The starting design is an 80-residue helical minibinder that lays its third helix across the strands of its target, small ribosomal subunit protein uS8A. All structures and effects on binding described here are computed, reflecting a model's judgment of the interface rather than any measurement.

Target sequence: MVRMNVLADALKCINNAEKRGKRQVLLRPCSKVIIKFLTVMMKHGYIGEFEIVDDHRSGKIVVNLTGRLNKCGVISPRFDVPINDIEKWTNNLLPSRQFGYVVLTTSGGIMDHEEARRKHLGGKILGFFF

Starting design: PPKLTEEEFEKFKRIMKEYGFDLDKMDKNSPEYKELIELAEVFIENFGGSPDFESMFRFILQFIKAGLITIQQAIEILKQ

Modelled complex:
Amino acid sequence: MVRMNVLADALKCINNAEKRGKRQVLLRPCSKVIIKFLTVMMKHGYIGEFEIVDDHRSGKIVVNLTGRLNKCGVISPRFDVPINDIEKWTNNLLPSRQFGYVVLTTSGGIMDHEEARRKHLGGKILGFFF
Amino acid sequence: PPKLTEEEFEKFKRIMKEYGFDLDKMDKNSPEYKELIELAEVFIENFGGSPDFESMFRFILQFIKAGLITIQQAIEILKQ
């Protein structure tokens, strides 16, 4: 029996909560991957602050929603993206306007494509939000 | 499911052409054509009222053009 992808489930819960106009959503389990993905979204203002709740088990996360998030998701299968492809992709986007973010798993951790570009890191695409 | 209006269709067609998907030159029976139409329909259903829907659509097309996701994967993600 295969467990479902916990990150994919967490992001689906957020999407559903935003679609319903809710101001908060409860996620479980808490995992480092989920926290890092949420941190990127919060950094760019797509969600509010979130709190980790220790339930002496796998933990829970309470996420405040701002209504700014249109969609977030995990991309499967993951694709390797060399740094040159990231630079080409970002250089060909609409001038000076950033809409949406790609989240990557890199040797330096989970980060958005802007941070990966600044650090000259490639990686695998983990997901997106916009 | 909602159909695209003529105005909406022309808008999506223009944007798709910016990313190399010229619907006027595509075989209308091809899977790619049908998938692009479905993508536009799903997009308008979910985001048609958003002031940023063109930017959101361009974002998704960039992923498809770069080969990072397939058109069908984009449709599935949007339908959740």
């Amino acid at each position: 029996m295969v467990r479902m992808n916990v990150l994919a489930d967490a992001l689906k819960c957020i999407n559903n909560a935003e679609k319903r106009g809710k101001r908060q959503v409860l996620l479980r389990p808490c995992s480092k991957v989920i926290i890092k993905f949420l941190t990127v979204m919060m950094k760019h203002g797509y969600i509010g602050e979130f709190e980790i709740v220790d339930d002496h088990r796998s933990g829970k996360i309470v996420v405040n929603l701002t209504g700014r998030l249109n969609k977030c998701g995990v991309i499967s299968p993951r694709f390797d993206v060399p740094i040159n492809d990231i630079e080409k992709w970002t250089n060909n986007l609409l001038p000076s306007r950033q809409f949406g973010y790609v989240v990557l798993t890199t040797s330096g951790g989970i980060m958005d494509h802007e941070e990966a570009r600044r650090k000259h890191l490639g990686g695998k695409i983990l997901g997106f939000f916009f | 499911p909602p159909k695209l209006t003529e105005e909406e269709f022309e808008k999506f067609k223009r944007i798709m052409k910016e990313y190399g998907f010229d619907l006027d030159k595509m075989d209308k029976n091809s899977p790619e054509y049908k998938e692009l139409i479905e993508l536009a329909e799903v997009f308008i259903e979910n985001f048609g009222g958003s002031p940023d829907f063109e930017s959101m659509f361009r974002f998704i097309l960039q992923f498809i053009k770069a080969g990072l996701i397939t058109i069908q994967q984009a449709i599935e993600i949007l339908k959740q």

At the center, binder Phe59 lies against target Trp89, Phe99, Gly100, Tyr101, Phe128 and Phe130. To one side, binder Phe47 and Met56 cover target Asn70 and Phe130. To the other, binder Phe63 and Leu68 reach a nonpolar patch that includes target Val81, Trp89 and Ile125. In the fourth helix, Ile77 rests on target Phe128.

The first candidate, F47L, changes the helix 2 ring that touches target Asn70 and Phe130. Its predicted affinity probably stays level with that of the parent sequence, the best design so far, which is retained. Leucine reaches both residues, suggesting that aromaticity is dispensable here.

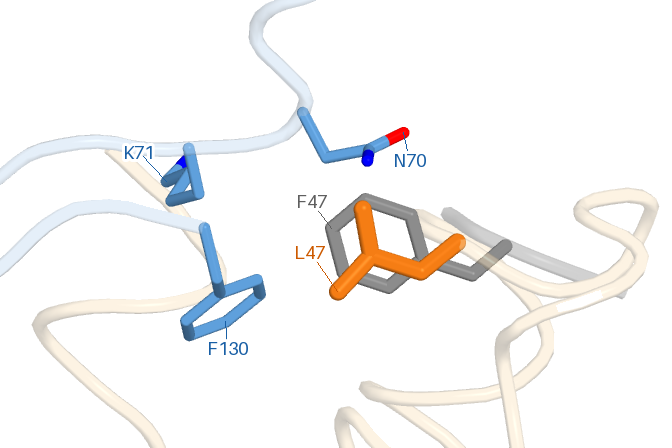
F47L is shown beside target Asn70, Lys71 and Phe130, with the old side chain gray, the new one orange and target residues blue. These views use one predicted model apiece and draw its polar contacts as dashes; a bond that most other predictions lack is treated as absent in the text.

Q62M replaces a helix 3 glutamine lying against target Leu93. Modelled engagement with the target likely intensifies, and the mutation is kept. Methionine touches target Leu93 and Leu94, plausibly suiting them better than a polar amide does. Elsewhere, binder Tyr19 gains a hydrogen bond to the target's Leu93 backbone, and binder Asp52 a salt bridge with target Arg97.

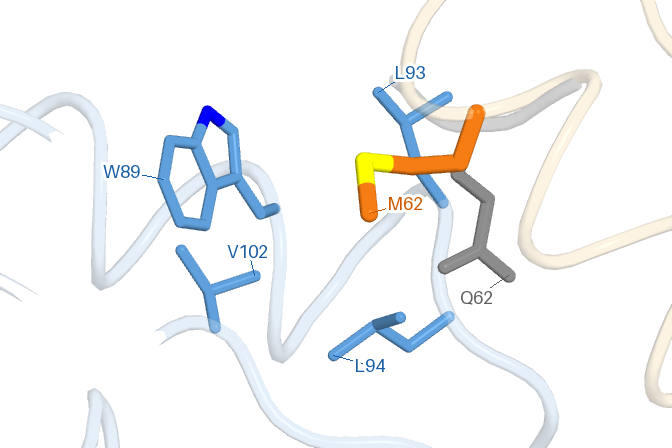
Q62M is shown with target Trp89, Leu93, Leu94 and Val102.

L78N+K79E alters helix 4, where the Leu78 backbone hydrogen-bonds to target Lys71 and Lys79 grazes target Lys19. Carrying the pair, the binder forms a weaker predicted interaction than the parent sequence, which stands. No reliable pose emerges, so contacts cannot explain the loss.

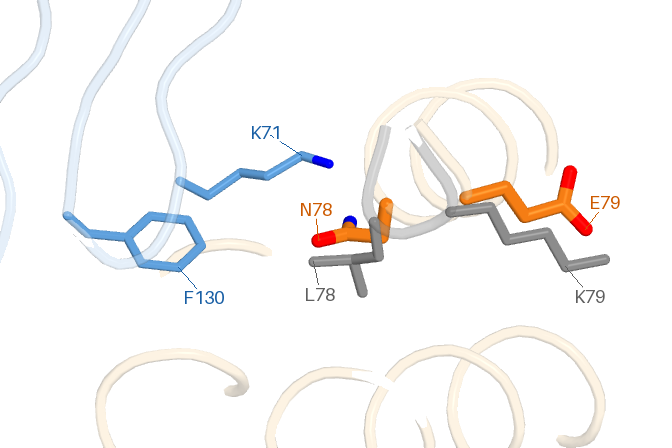
L78N+K79E is shown with target Lys71 and Phe130.

K65L+L78K changes the same leucine along with Lys65 of helix 3, which brushes target Leu93. The predicted effect on binding is strongly negative, and the pair is dropped. Again the binder cannot be placed with confidence. Both pairs make position 78 polar, hinting that its nonpolar side chain matters, though neither isolates it.

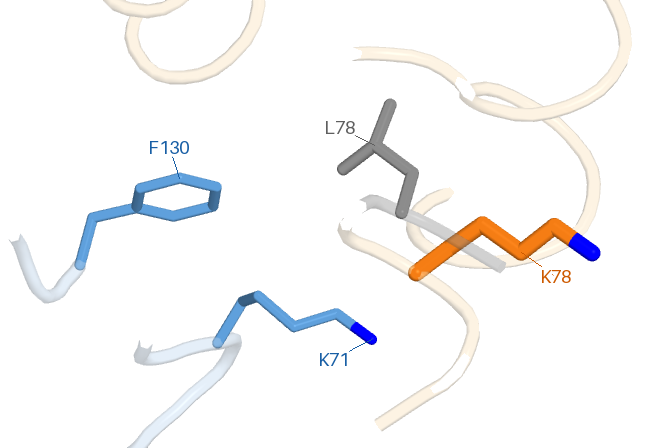
L78K, laid onto the earlier design's pose, is shown with target Lys71 and Phe130.

I15L, at a helix 1 position with no steady target contact, is expected to leave affinity about intact and is not adopted. Leucine likewise stays off the target, and the binder's Asp52 salt bridge lapses without evident cost.

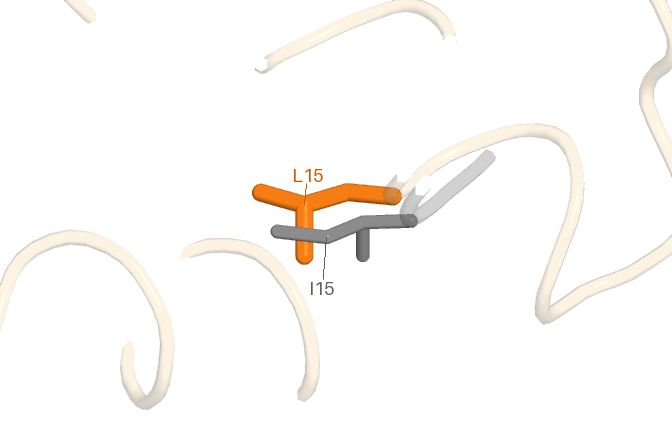
I15L is shown with no target residue near enough to draw.

N46E+F63L changes Asn46 of helix 2, which has no lasting partner, and Phe63 of helix 3, now against target Ile75, Val102 and Phe128. The variant is predicted to bind far more strongly and becomes the parent sequence. Glu46 forms a salt bridge with target Lys19, while Leu63 keeps only target Phe128. The new charge pair may outweigh the lost packing, but the two mutations are not tested apart.

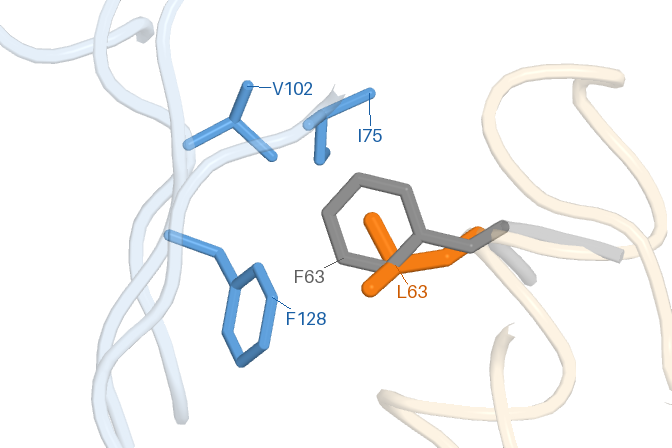
F63L is shown with target Ile75, Val102 and Phe128.

Y19M+M56P+Q73A replaces Tyr19 and Gln73, which hydrogen-bond to the target backbone at Leu93 and Ser76 respectively, and Met56, which covers target Asn70, Phe99 and Phe130. Predicted affinity probably sinks below that of the parent sequence, which is retained. Both hydrogen bonds vanish, and Pro56 touches only target Phe99. Proline may also strain helix 3, so several causes are possible.

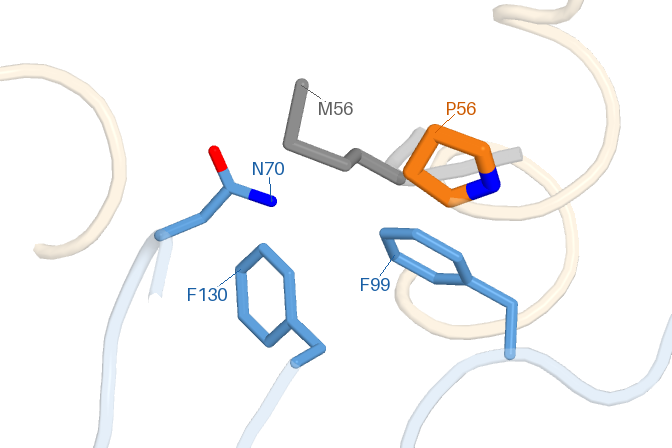
M56P is shown with target Asn70, Phe99 and Phe130.

A66E+L68Y changes a helix 3 alanine and a leucine in the following loop, both touching target Trp89. Modelled engagement likely strengthens, and both mutations are carried forward. Glu66 makes a salt bridge with target Lys88, and Tyr68 spreads over target Ile75, Phe79, Val81, Trp89 and Ile125. The gain could come from the matched charges, from a broad ring filling the nonpolar patch, or from both.

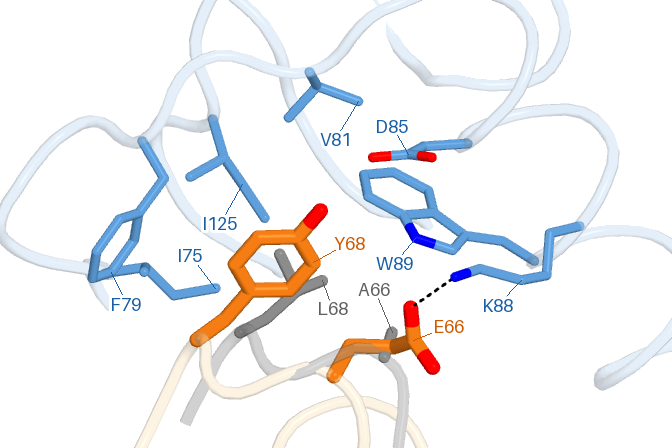
A66E+L68Y is shown with target Ile75, Phe79, Val81, Asp85, Lys88, Trp89 and Ile125.

D52K+Y68L reverses the charge of a loop residue lying on target Phe99 and returns that tyrosine to leucine. With these mutations, the predicted interaction is weaker, and the parent sequence stands. Lys52 still touches target Phe99, but Leu68 misses target Ile75 and Val81. Thinner packing may be responsible, as may a positive charge near target Arg97.

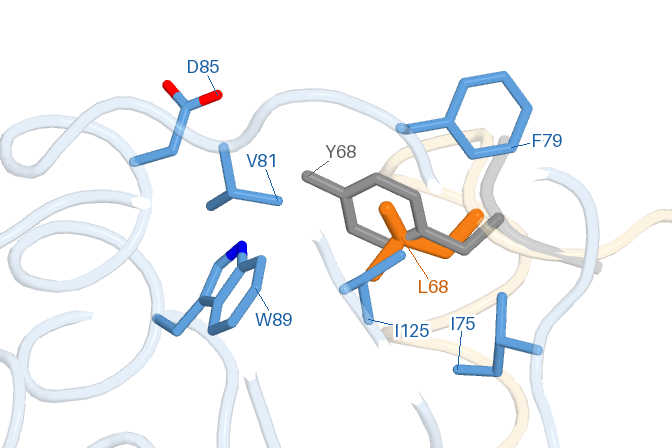
Y68L is shown with target Ile75, Phe79, Val81, Asp85, Trp89 and Ile125.

F53Y adds a hydroxyl to a helix 3 ring that makes no consistent target contact. The computed effect on binding is about neutral, and the mutation is left behind. Tyrosine also stays outside the interface, which probably explains the indifference.

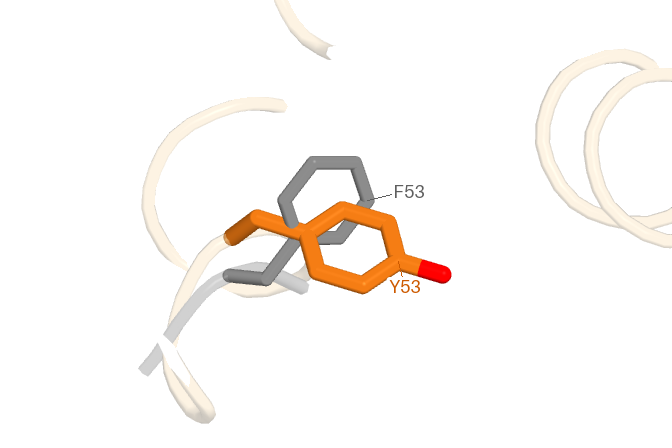
F53Y is shown with no target residue close enough to include.

F47V+M62L+I77D alters Phe47, on target Asn70 and Lys71; Met62, on target Trp89 and Leu93; and Ile77, on target Lys71 and Phe128. The set is expected to lower affinity sharply and is discarded. No dependable pose results. Shrinking one nonpolar contact, reshaping another and putting a carboxylate beside target Phe128 could each contribute.

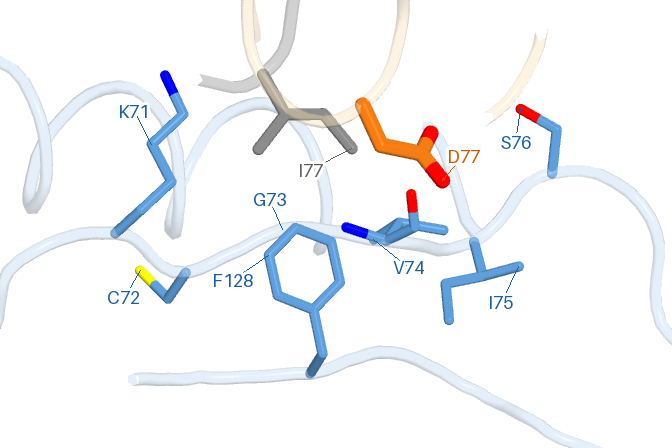
I77D is shown with target Lys71 through Ser76 and Phe128.

F59D replaces the central helix 3 ring, seated on target Gly100, Tyr101, Val102, Phe128 and Phe130. The variant is predicted to bind far less strongly than the parent sequence, which remains. This mutation alone leaves the binder without a confident placement. Aspartate presumably cannot cover this nonpolar surface, and burying its charge would mean shedding water without compensation.

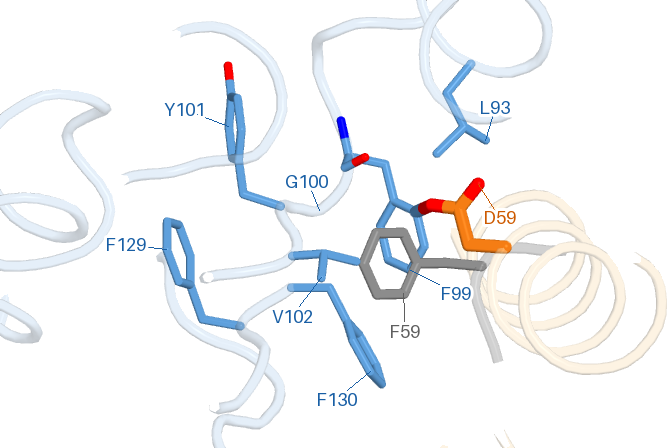
F59D is shown with target Leu93, Phe99 through Val102, Phe129 and Phe130.

M56P+Y68L removes the methionine from target Asn70, Phe99 and Phe130 and the tyrosine from the patch around target Val81. Predicted affinity probably falls far below that of the parent sequence, and neither mutation is kept. Pro56 loses target Asn70, and Leu68 holds only target Trp89 and Ile125. Weakening both flanks of binder Phe59 at once may explain the size of the drop.

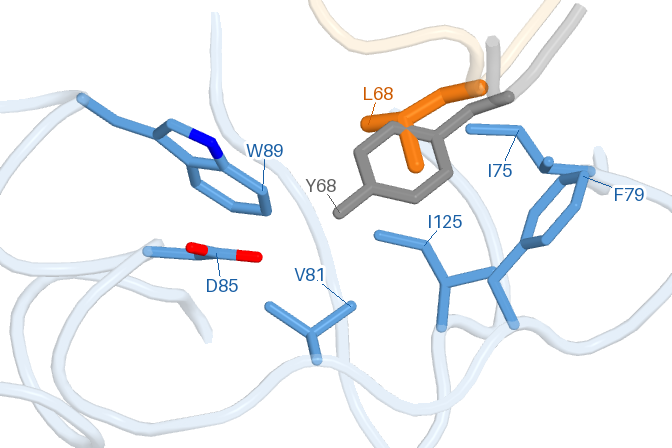
Y68L is shown among target Ile75, Phe79, Val81, Asp85, Trp89 and Ile125.

M56R+Q80E changes that methionine and the terminal Gln80, which touches target Lys12 and hydrogen-bonds to target Asn15 and Lys71. Modelled engagement likely fades greatly, so the parent sequence stays. Arg56 loses target Phe99, while Glu80 keeps its backbone bond to target Lys71 but loses the bond to Asn15. A charge among aromatic rings is plausibly costly, though the missing hydrogen bond may share the blame.

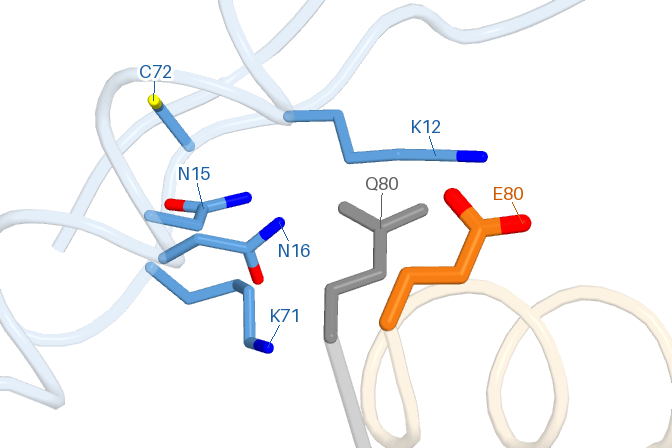
Q80E is shown with target Lys12, Asn15, Asn16, Lys71 and Cys72.

F59I+I77V substitutes the central ring on the target's strands and the isoleucine against target Lys71 and Phe128. Carrying both, the binder makes a weaker predicted interaction, and the pair is set aside. Ile59 reaches only target Leu93 and Gly100, Val77 keeps only target Phe128, and binder Glu66 loses its salt bridge. Hydrophobicity alone may not suffice at position 59, although I77V clouds that inference.

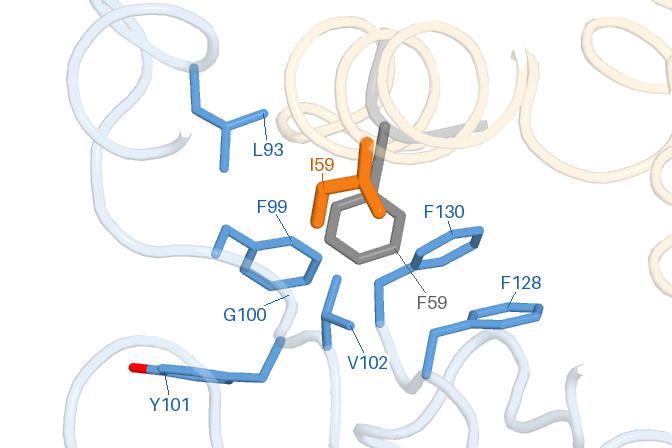
F59I is shown with target Leu93, Phe99 through Val102, Phe128 and Phe130.

S55G+E66Q+Y68L changes Ser55 of helix 3, on target Phe99, along with Glu66, paired with target Lys88, and Tyr68 on its nonpolar patch. The predicted effect is strongly negative, and the parent sequence holds. Gly55 scarcely reaches target Phe99, Gln66 trades the salt bridge for a hydrogen bond to target Trp89, and Leu68 loses target Ile75 and Val81. The neutral amide's new contacts apparently cannot offset the combined losses.

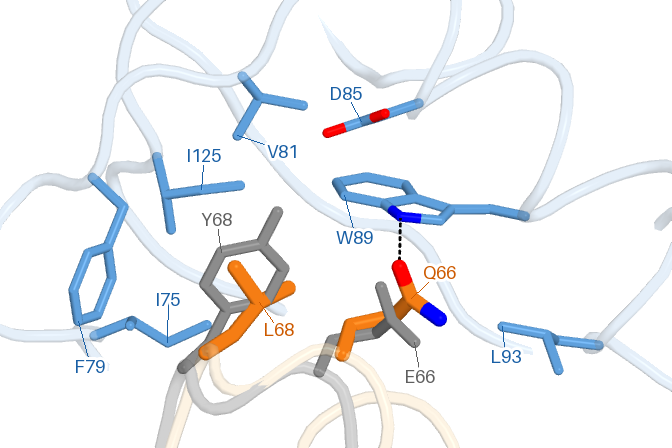
E66Q+Y68L is shown with target Ile75, Phe79, Val81, Asp85, Trp89, Leu93 and Ile125.

E66F+Y68L again replaces the partner of target Lys88 and the ring over target Val81. It is expected to lower affinity and is not retained. Phe66 lies against target Lys88, Trp89 and Asn92 but cannot pair charges, and Leu68 touches only target Trp89 and Ile125. Every candidate containing Y68L fares worse, which points to a preference for tyrosine without isolating it.

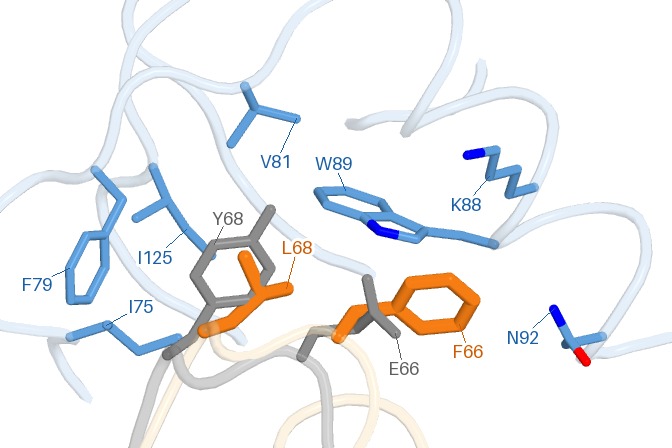
E66F+Y68L is shown with target Ile75, Phe79, Val81, Lys88, Trp89, Asn92 and Ile125.

F9L+S55G+A74M changes Ser55, on target Phe99, together with Phe9 of helix 1 and Ala74 of helix 4, neither in steady contact with the target. The variant is predicted to bind more strongly, and all three mutations are kept. Leu9 stays off the target and Gly55 only skims target Phe99, but Met74 now reaches target Phe128. That added packing is a plausible source of the gain, though none of the mutations is tested alone.

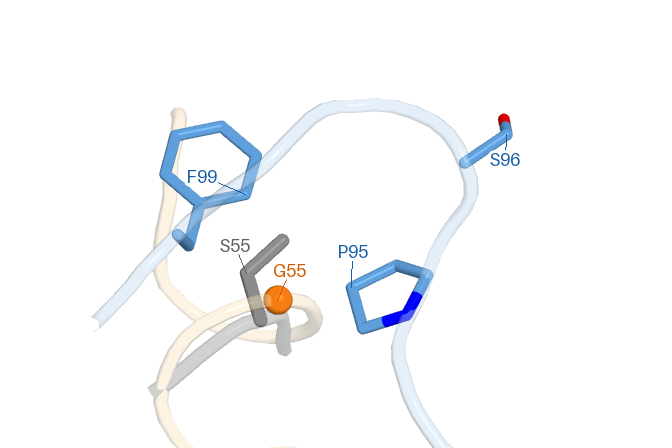
S55G is shown with target Pro95, Ser96 and Phe99.

This candidate is the best overall. It carries F9L+N46E+S55G+Q62M+F63L+A66E+L68Y+A74M, has a confidently modelled interface, and is predicted to bind far better than the starting design.

Final design: PPKLTEEELEKFKRIMKEYGFDLDKMDKNSPEYKELIELAEVFIEEFGGSPDFEGMFRFILMLIKEGYITIQQMIEILKQ

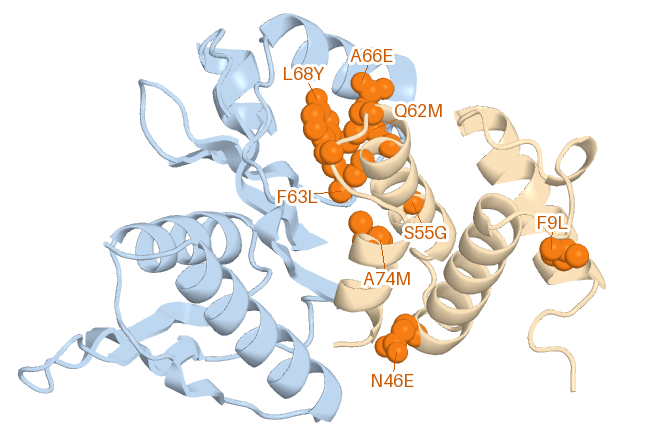
The whole final complex is shown with the target pale blue, the binder pale orange and side chains that differ from the start as orange spheres.

The predictions favor a broad nonpolar face built around binder Phe59, whose ring covers target Gly100 through Val102, Phe128 and Phe130. Around it they favor methionine at binder position 56 against target Phe130 and at 62 against target Leu93 and Leu94, a tyrosine at 68 over the patch around target Val81, and nonpolar side chains at 74 and 77 against target Phe128. Binder position 47 accepts phenylalanine or leucine. At the rim, the favored designs place glutamates at 46 and 66 opposite target Lys19 and Lys88, and keep the hydrogen bonds of binder Tyr19, Gln80 and the Leu78 backbone.

The predictions disfavor a charged or smaller residue at binder position 59, proline or arginine at 56, a return to leucine at 68, and polar replacements at 77 and 78. The preferences for Phe59 over aspartate and Met62 over glutamine rest on single mutations, while the others are inferred from combinations and are less certain.